# Editing a nanobody against a bacterial serine/threonine-protein phosphatase

The target was a serine/threonine-protein phosphatase from Pseudomonadota: MSHGFRAIGCATDVGAVRDHNEDAYRANASGHLLVVADGMGGHAAGEVASRITVDTVEAAVMAEGLDLVDALARAHANVVSAGADGRGHADMGTTCVACRTTVDGMQLAWVGDSRAYRYRGRTLEALTRDHSYVQSLVDAGVIDADRAESHPDRHILARCIGTSELSRSDIDRRAVAVGAGDRILLCSDGLTGQISAEAIGHILGAEGDDQEAADALVRAAVNAGGEDNVTVIVASVA

The starting binder was a nanobody (VHH): DVQLQESGGGLVQAGGSLRLSCAASGSTRPFIIRGWWRQAPGKEREFVARILLNGDTRLADSVKGRFTISIDSAENTLALQMNRLKPEDTAVYYCFALQRNLYWGQGTQVTVSS

Backbone model:
């Protein structure tokens, strides 16, 4: 039974192609909370959306004790409000994936195609399901799952924080059993779009220190092309 | 509650043209992406074309230069203009649309005779 993280590593990089890093993250060890957000929007507004999101989620959980779904719903409202008020841009948005440990395991919530994984016994297991066009094609049996990462439309999101259409029921949640020896990876698609799940698993297996693992994951994604901003959090369950 | 209905299919000689349409009902929300897939007898369903809310299009290599995907703004209906049709274009054509869920039409038959 886990009550937190005994170690946390974080890394983020603008990548080799983009001019700005529109990803944001938070790792709050005392609150047992990890958050990654991948911002989008013109005029560098994506960084405004992602920053509002991680700040809102952290404040909602830490100061008010909200669950993660309610925290992401508030982040949505705040991003919409900011866009309407001219802070950022009206079309800005972001993904978000967040997790927090409890006495019974780990709670997870997400919107978009940023992901969470559990590494256990040399096995990397995806904990989230992307809110994306290509994931919908996979679910319908129209394309194979192994074709999703290379699909030309892989970046098209079905759900995004900051759009006027997002409702609370669109925020997915999951309770996950975790224990000592487990590692949790949260990441933006700048990682998963550049290196395979097999490569991610190898790096996690080779790098026992969480900060070294996070740095190695980001370095691998940048070396593979670095076409997007890349952000990772690697955390060891206590 | 979103329902998609294709129309415009039929029998045409090779080299001819057809225009498919897809009407949507049951929702006032915009579609993030709309498009067409097709399925020939004994084959898996294959991508034909899609158009995003912002108007950006993508077509399969096998149909580039011959097919055009568009939205009729007056009727807000999806269209597929198919020119210089070949027998290998014979298939059931399905429209699709994405909001939160992926919706499919029932399909319309296109038969291209030599």
């Amino acid at each position: 039974m886990s009550h937190g993280f005994r170690a946390i590593g974080c890394a983020t990089d603008v990548g080799a192609v983009r001019d700005h890093n529109e990803d944001a993250y938070r790792a709050n060890a005392s609150g047992h909370l990890l958050v990654v957000a991948d911002g989008m929007g013109g005029h560098a507004a994506g960084e405004v959306a992602s920053r509002i999101t991680v700040d809102t989620v952290e404040a909602a959980v830490m100061a008010e004790g909200l669950d993660l779904v309610d925290a992401l719903a508030r982040a949505h409202a705040n991003v919409v409000s900011a866009g309407a008020d001219g802070r950022g841009h009206a079309d800005m948005g972001t993904t978000c994936v967040a997790c927090r440990t409890t006495v019974d395991g780990m709670q997870l919530a997400w919107v978009g195609d940023s992901r969470a994984y559990r590494y256990r016994g040399r096995t990397l297991e995806a904990l989230t399901r992307d809110h994306s066009y290509v994931q919908s094609l996979v679910d319908a049996g129209v394309i194979d799952a192994d074709r999703a990462e290379s699909h030309p439309d892989r970046h098209i999101l079905a759900r995004c924080i900051g759009t006027s259409e997002l409702s609370r029921s669109d925020i997915d949640r999951r309770a996950v059993a975790v224990g000592a020896g487990d590692r949790i990876l949260l990441c933006s698609d700048g990682l998963t779009g550049q290196i395979s799940a097999e490569a991610i698993g190898h790096i996690l297996g080779a790098e026992g220190d969480d900060q070294e693992a996070a740095d190695a994951l980001v370095r691998a994604a940048v070396n593979a092309g670095g076409e997007d901003n890349v952000t990772v959090i690697v955390a060891s369950v206590a | 509650d979103v329902q998609l209905q294709e129309s415009g299919g039929g029998l045409v000689q090779a080299g001819g043209s057809l225009r498919l349409s897809c009407a949507a009902s049951g929702s006032t929300r915009p579609f993030i992406i709309r498009g067409w897939w097709r399925q020939a007898p004994g084959k898996e369903r294959e991508f034909v074309a899609r158009i995003l809310l912002n108007g950006d299009t993508r077509l399969a290599d096998s149909v580039k230069g011959r097919f055009t995907i568009s939205i009729d703004s007056a009727e807000n209906t999806l269209a597929l203009q198919m020119n210089r049709l070949k027998p290998e274009d014979t298939a059931v054509y399905y429209c699709f649309a994405l909001q939160r869920n992926l919706y499919w039409g029932q399909g319309t038959q296109v038969t291209v005779s030599s």

The site had a largely hydrophobic centre formed by target residues Y133, L137, V142, I156 and A158, covered by the binder's CDRs and its framework residues W37 and W104. Around it, binder arginines met the target's acidic D153, E165 and D170. Numbering is sequential along each chain, not an antibody scheme. All structures and effects came from computation, with nothing tested experimentally.

## F96W

Predicted affinity decreased sharply with F96W in CDR3. The original phenylalanine lay against target Y133, and the mutant could not be placed reliably on the target. The larger indole may not have fitted, and the starting design remained the baseline.

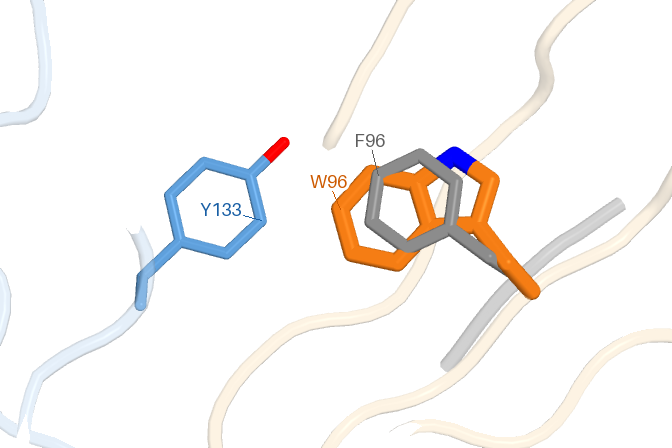
F96W beside target Y133, with the old side chain gray, the new one orange and target residues blue. Only one of the repeated predictions is pictured each time, with dashes for its possible hydrogen bonds; a bond that most other predictions lack is treated as absent in the text.

## P30I/L98I

The P30I/L98I mutant underperformed in silico and was dropped. In CDR1, I30 made fuller contact with target E165 than proline had. In CDR3, L98 had touched both Y133 and A158 of the target, whereas I98 reached only Y133. Leucine's shape may bridge them better, but neither edit was tested alone.

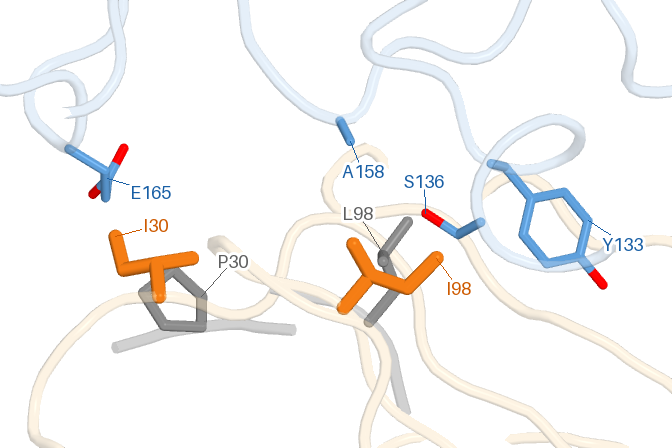
L98I and P30I with target Y133, S136, A158 and E165.

## F96I/Q99N

Computed binding went up with F96I/Q99N, which became the baseline. I96 only grazed target Y133, while position 99 stayed at the fringe of target A158. Binder I33 gained contact with target I156, so a smaller residue at 96 may have let its neighbours settle closer.

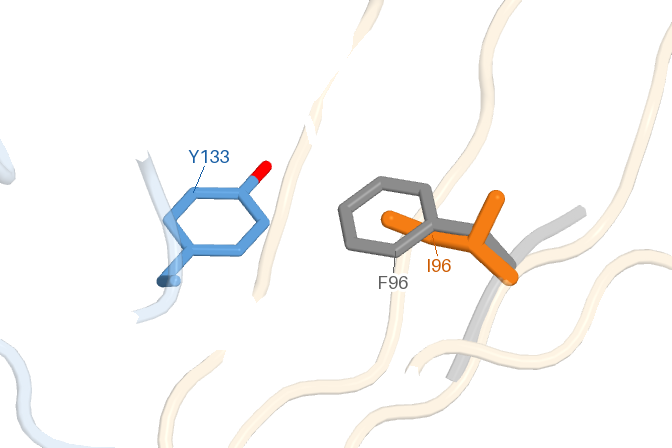
F96I next to target Y133.

## N99Q

Restoring glutamine with N99Q left predicted affinity about the same, and the baseline kept N99. Either amide merely brushed target A158, and a salt bridge from binder R29 to target D170 disappeared at no evident cost. This pointed to F96I as the source of the preceding gain.

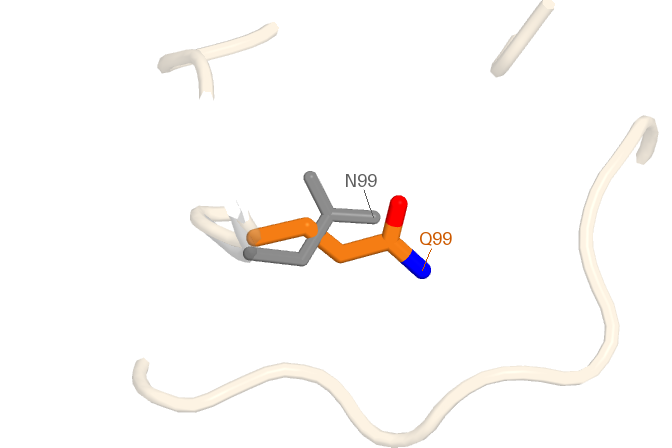
N99Q, with no target residue near enough to draw.

## I96F/L102E

The predicted effect of I96F/L102E was strongly negative, so neither edit was kept. F96 pressed against target Y133 and L137, while binder I33 lost target I156. In CDR3, E102 retained leucine's contact with target S136 but put a negative charge near target D139. Both repulsion and the restored bulk may have contributed.

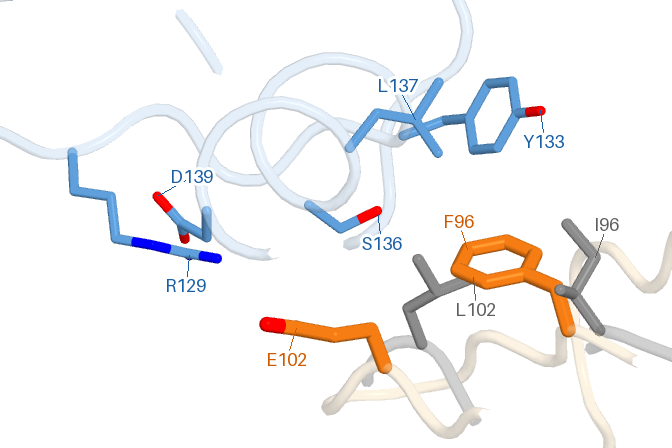
L102E and I96F among target Y133, S136, L137 and D139.

## I33W/L102H

I33W/L102H was predicted to be very harmful and was discarded. In CDR1, W33 kept target Y133 but traded I156 for L137 and S136, hydrogen-bonding to the serine. H102 shifted from target S136 to D139 and A140. Meanwhile, binder R45, L98 and R100 lost their packing against target V142, Y133 and D170, respectively, suggesting that the new rings disturbed the wider fit.

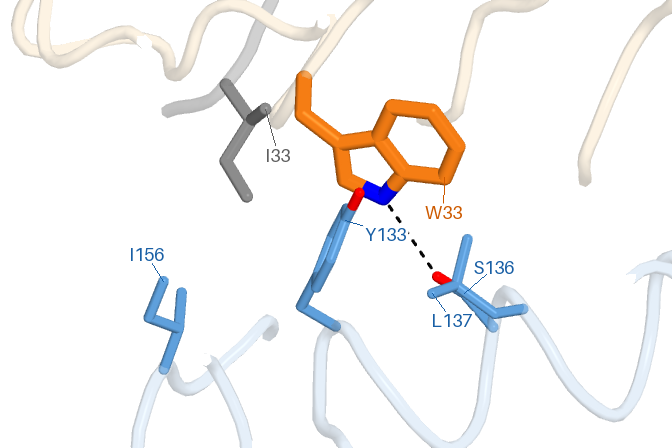
I33W with target Y133, S136, L137 and I156.

## L52G/R58W

With L52G/R58W in CDR2, computed binding went down steeply, and the baseline stood. L52 had covered target I156, while R58 had rested on target P152 and formed a salt bridge with D153. Neither replacement held a stable contact. Glycine has no side chain to bury and tryptophan no charge to pair, so either loss could have mattered.

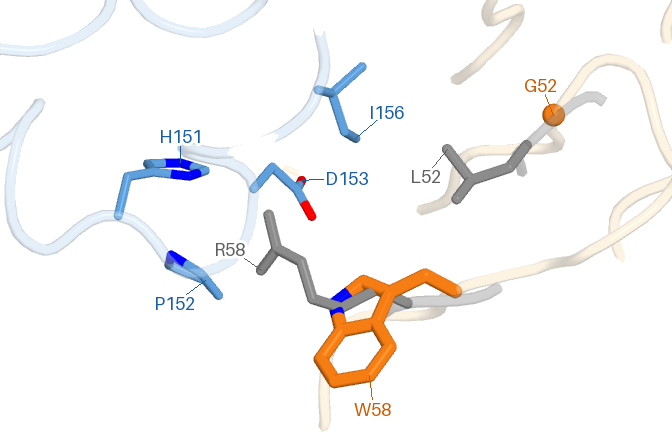
R58W and L52G near target H151, P152, D153 and I156.

## R100G

The CDR3 mutant R100G outperformed the baseline in silico and replaced it. Arginine had formed a salt bridge with target D170, but also sat near the positive target R159. Glycine used its backbone to hydrogen-bond with R159 and the backbone of target A158, and binder N101 gained a hydrogen bond to R159. Relieving repulsion and letting the main chain approach apparently outweighed the lost salt bridge.

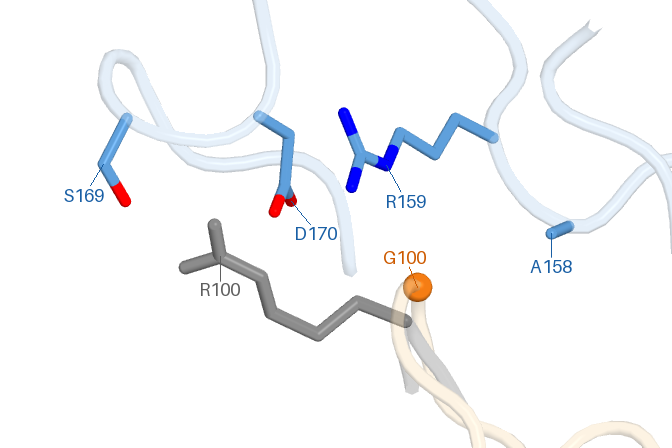
R100G with target A158, R159, S169 and D170.

## R50V/L102D

R50V/L102D brought a large decrease in predicted affinity and was rejected. In the baseline, R50 of CDR2 paired with target D153, and L102 leaned on target S136. The mutant had no trustworthy binding pose, so the explanation is tentative: it removed a favorable charge pair and added an acid where glutamate had earlier approached target D139.

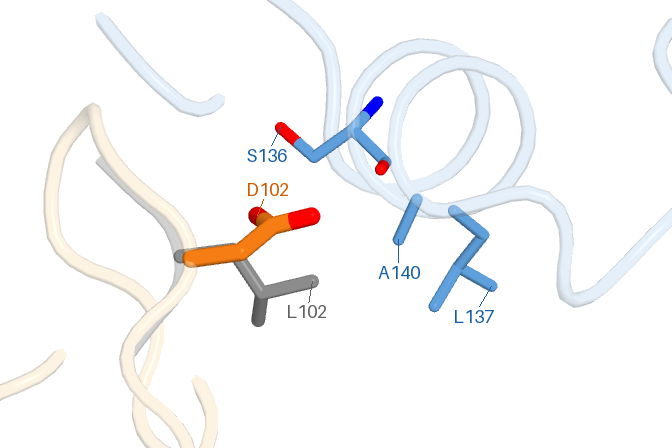
L102D laid onto the earlier design's pose, with target S136, L137 and A140.

## I33M/L53N

I33M/L53N was predicted to be helpful, and both edits were carried forward. M33 stayed on target Y133 but gave up I156, while CDR2 position 53 had no lasting contact before or after. Binder W37 gained a hydrogen bond to Y133, L102 packed against the same ring, and R58 added packing with target D153, although W104 lost target A140. Flexible methionine may have eased the fit around Y133, but its effect was not separated from that of L53N.

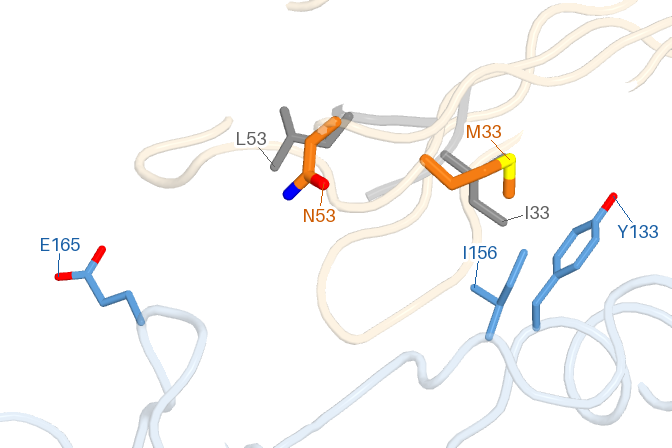
I33M and L53N with target Y133, I156 and E165.

## R58K/G100P

Computed binding went down for R58K/G100P, leaving the baseline unchanged. K58 still touched target P152 but lost the salt bridge to D153. P100 lay against target A158 and R159 without glycine's hydrogen bonds, and binder N101 lost its bond to R159. Proline's rigid backbone, which lacks an amide hydrogen, and lysine's shorter reach were both plausible causes.

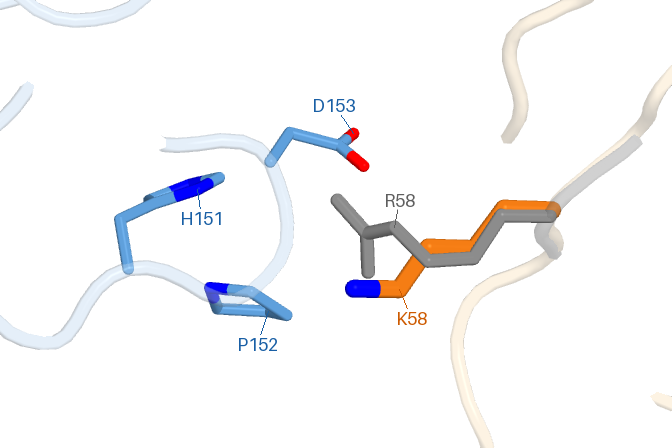
R58K beside target H151, P152 and D153.

## I96F/G100N

I96F/G100N had a negative predicted effect and was set aside. By now I96 packed against target Y133, so phenylalanine added no new partner. N100 touched target R159 and hydrogen-bonded to D170, but the backbone bonds were gone. Elsewhere, binder M33 regained target I156 among other gains, while I32 lost target A158 and L52 lost I156. These mixed shifts did not single out either edit.

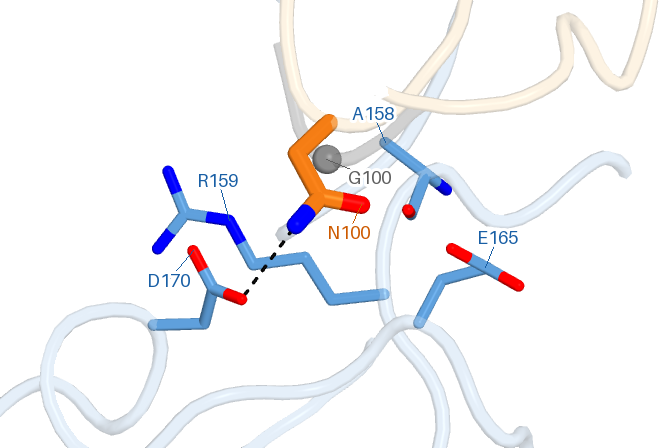
G100N with target A158, R159, E165 and D170.

## R29K/N101Q

R29K/N101Q was predicted to be harmless but no improvement, so it was not adopted. In CDR1, K29 stayed against target E165 but lost arginine's hydrogen bond to that residue's backbone and its salt bridge to target D170. Q101 let go of target R159. These polar contacts seemed dispensable, perhaps because water could replace them.

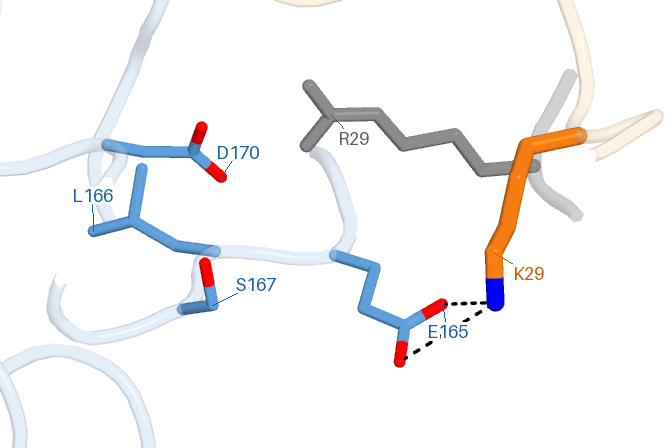
R29K near target E165, L166, S167 and D170.

## R29E

Predicted affinity decreased with R29E, and arginine was retained. Like lysine, glutamate kept the packing on target E165 without the hydrogen bond or salt bridge. Since the lysine mutant had tolerated those losses, the likelier problem was a negative charge facing the target's acidic E165 and D170.

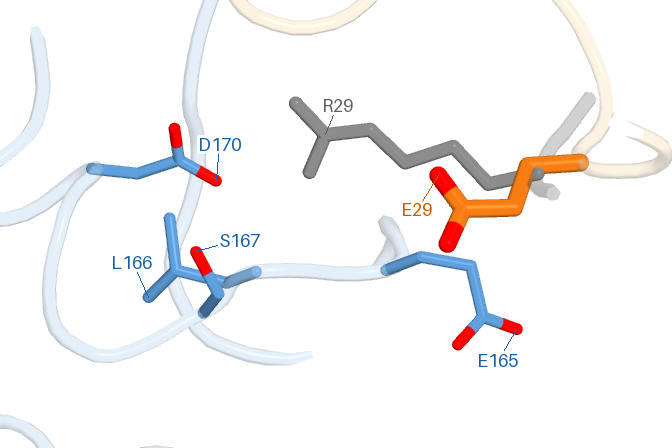
R29E near target E165, L166, S167 and D170.

## The final design: I33M/L53N/F96I/Q99N/R100G

The best design far outperformed the start in silico and had a confidently predicted interface: DVQLQESGGGLVQAGGSLRLSCAASGSTRPFIMRGWWRQAPGKEREFVARILNNGDTRLADSVKGRFTISIDSAENTLALQMNRLKPEDTAVYYCIALNGNLYWGQGTQVTVSS

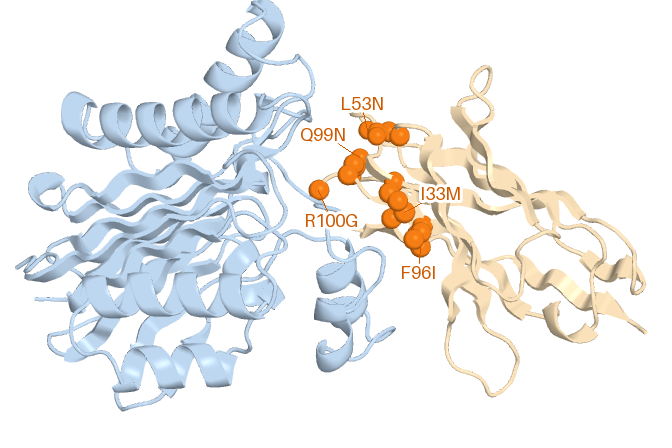
The final complex, with the target pale blue, the binder pale orange and side chains that differ from the start as orange spheres.

## What the predictions favored

At the centre, the predictions favored surrounding target Y133 with medium-sized, nonaromatic hydrophobic residues: binder M33, I96, L98 and L102. Framework W37 added a hydrogen bond to the tyrosine and, with W104, covered target V142. Every mutant that introduced an aromatic ring at 33 or 96 fared worse, as did those with an acid or histidine at 102, although only F96W was tested alone.

In CDR2, the preferred arrangement was hydrophobic L52 on target I156, with R50 and R58 paired to target D153, on evidence from double mutants. Position 29 accepted either arginine or lysine, while glutamate was disfavored. At position 100, the models preferred glycine, with its backbone bonded to target A158 and R159, and argued against a long positive side chain beside that target arginine.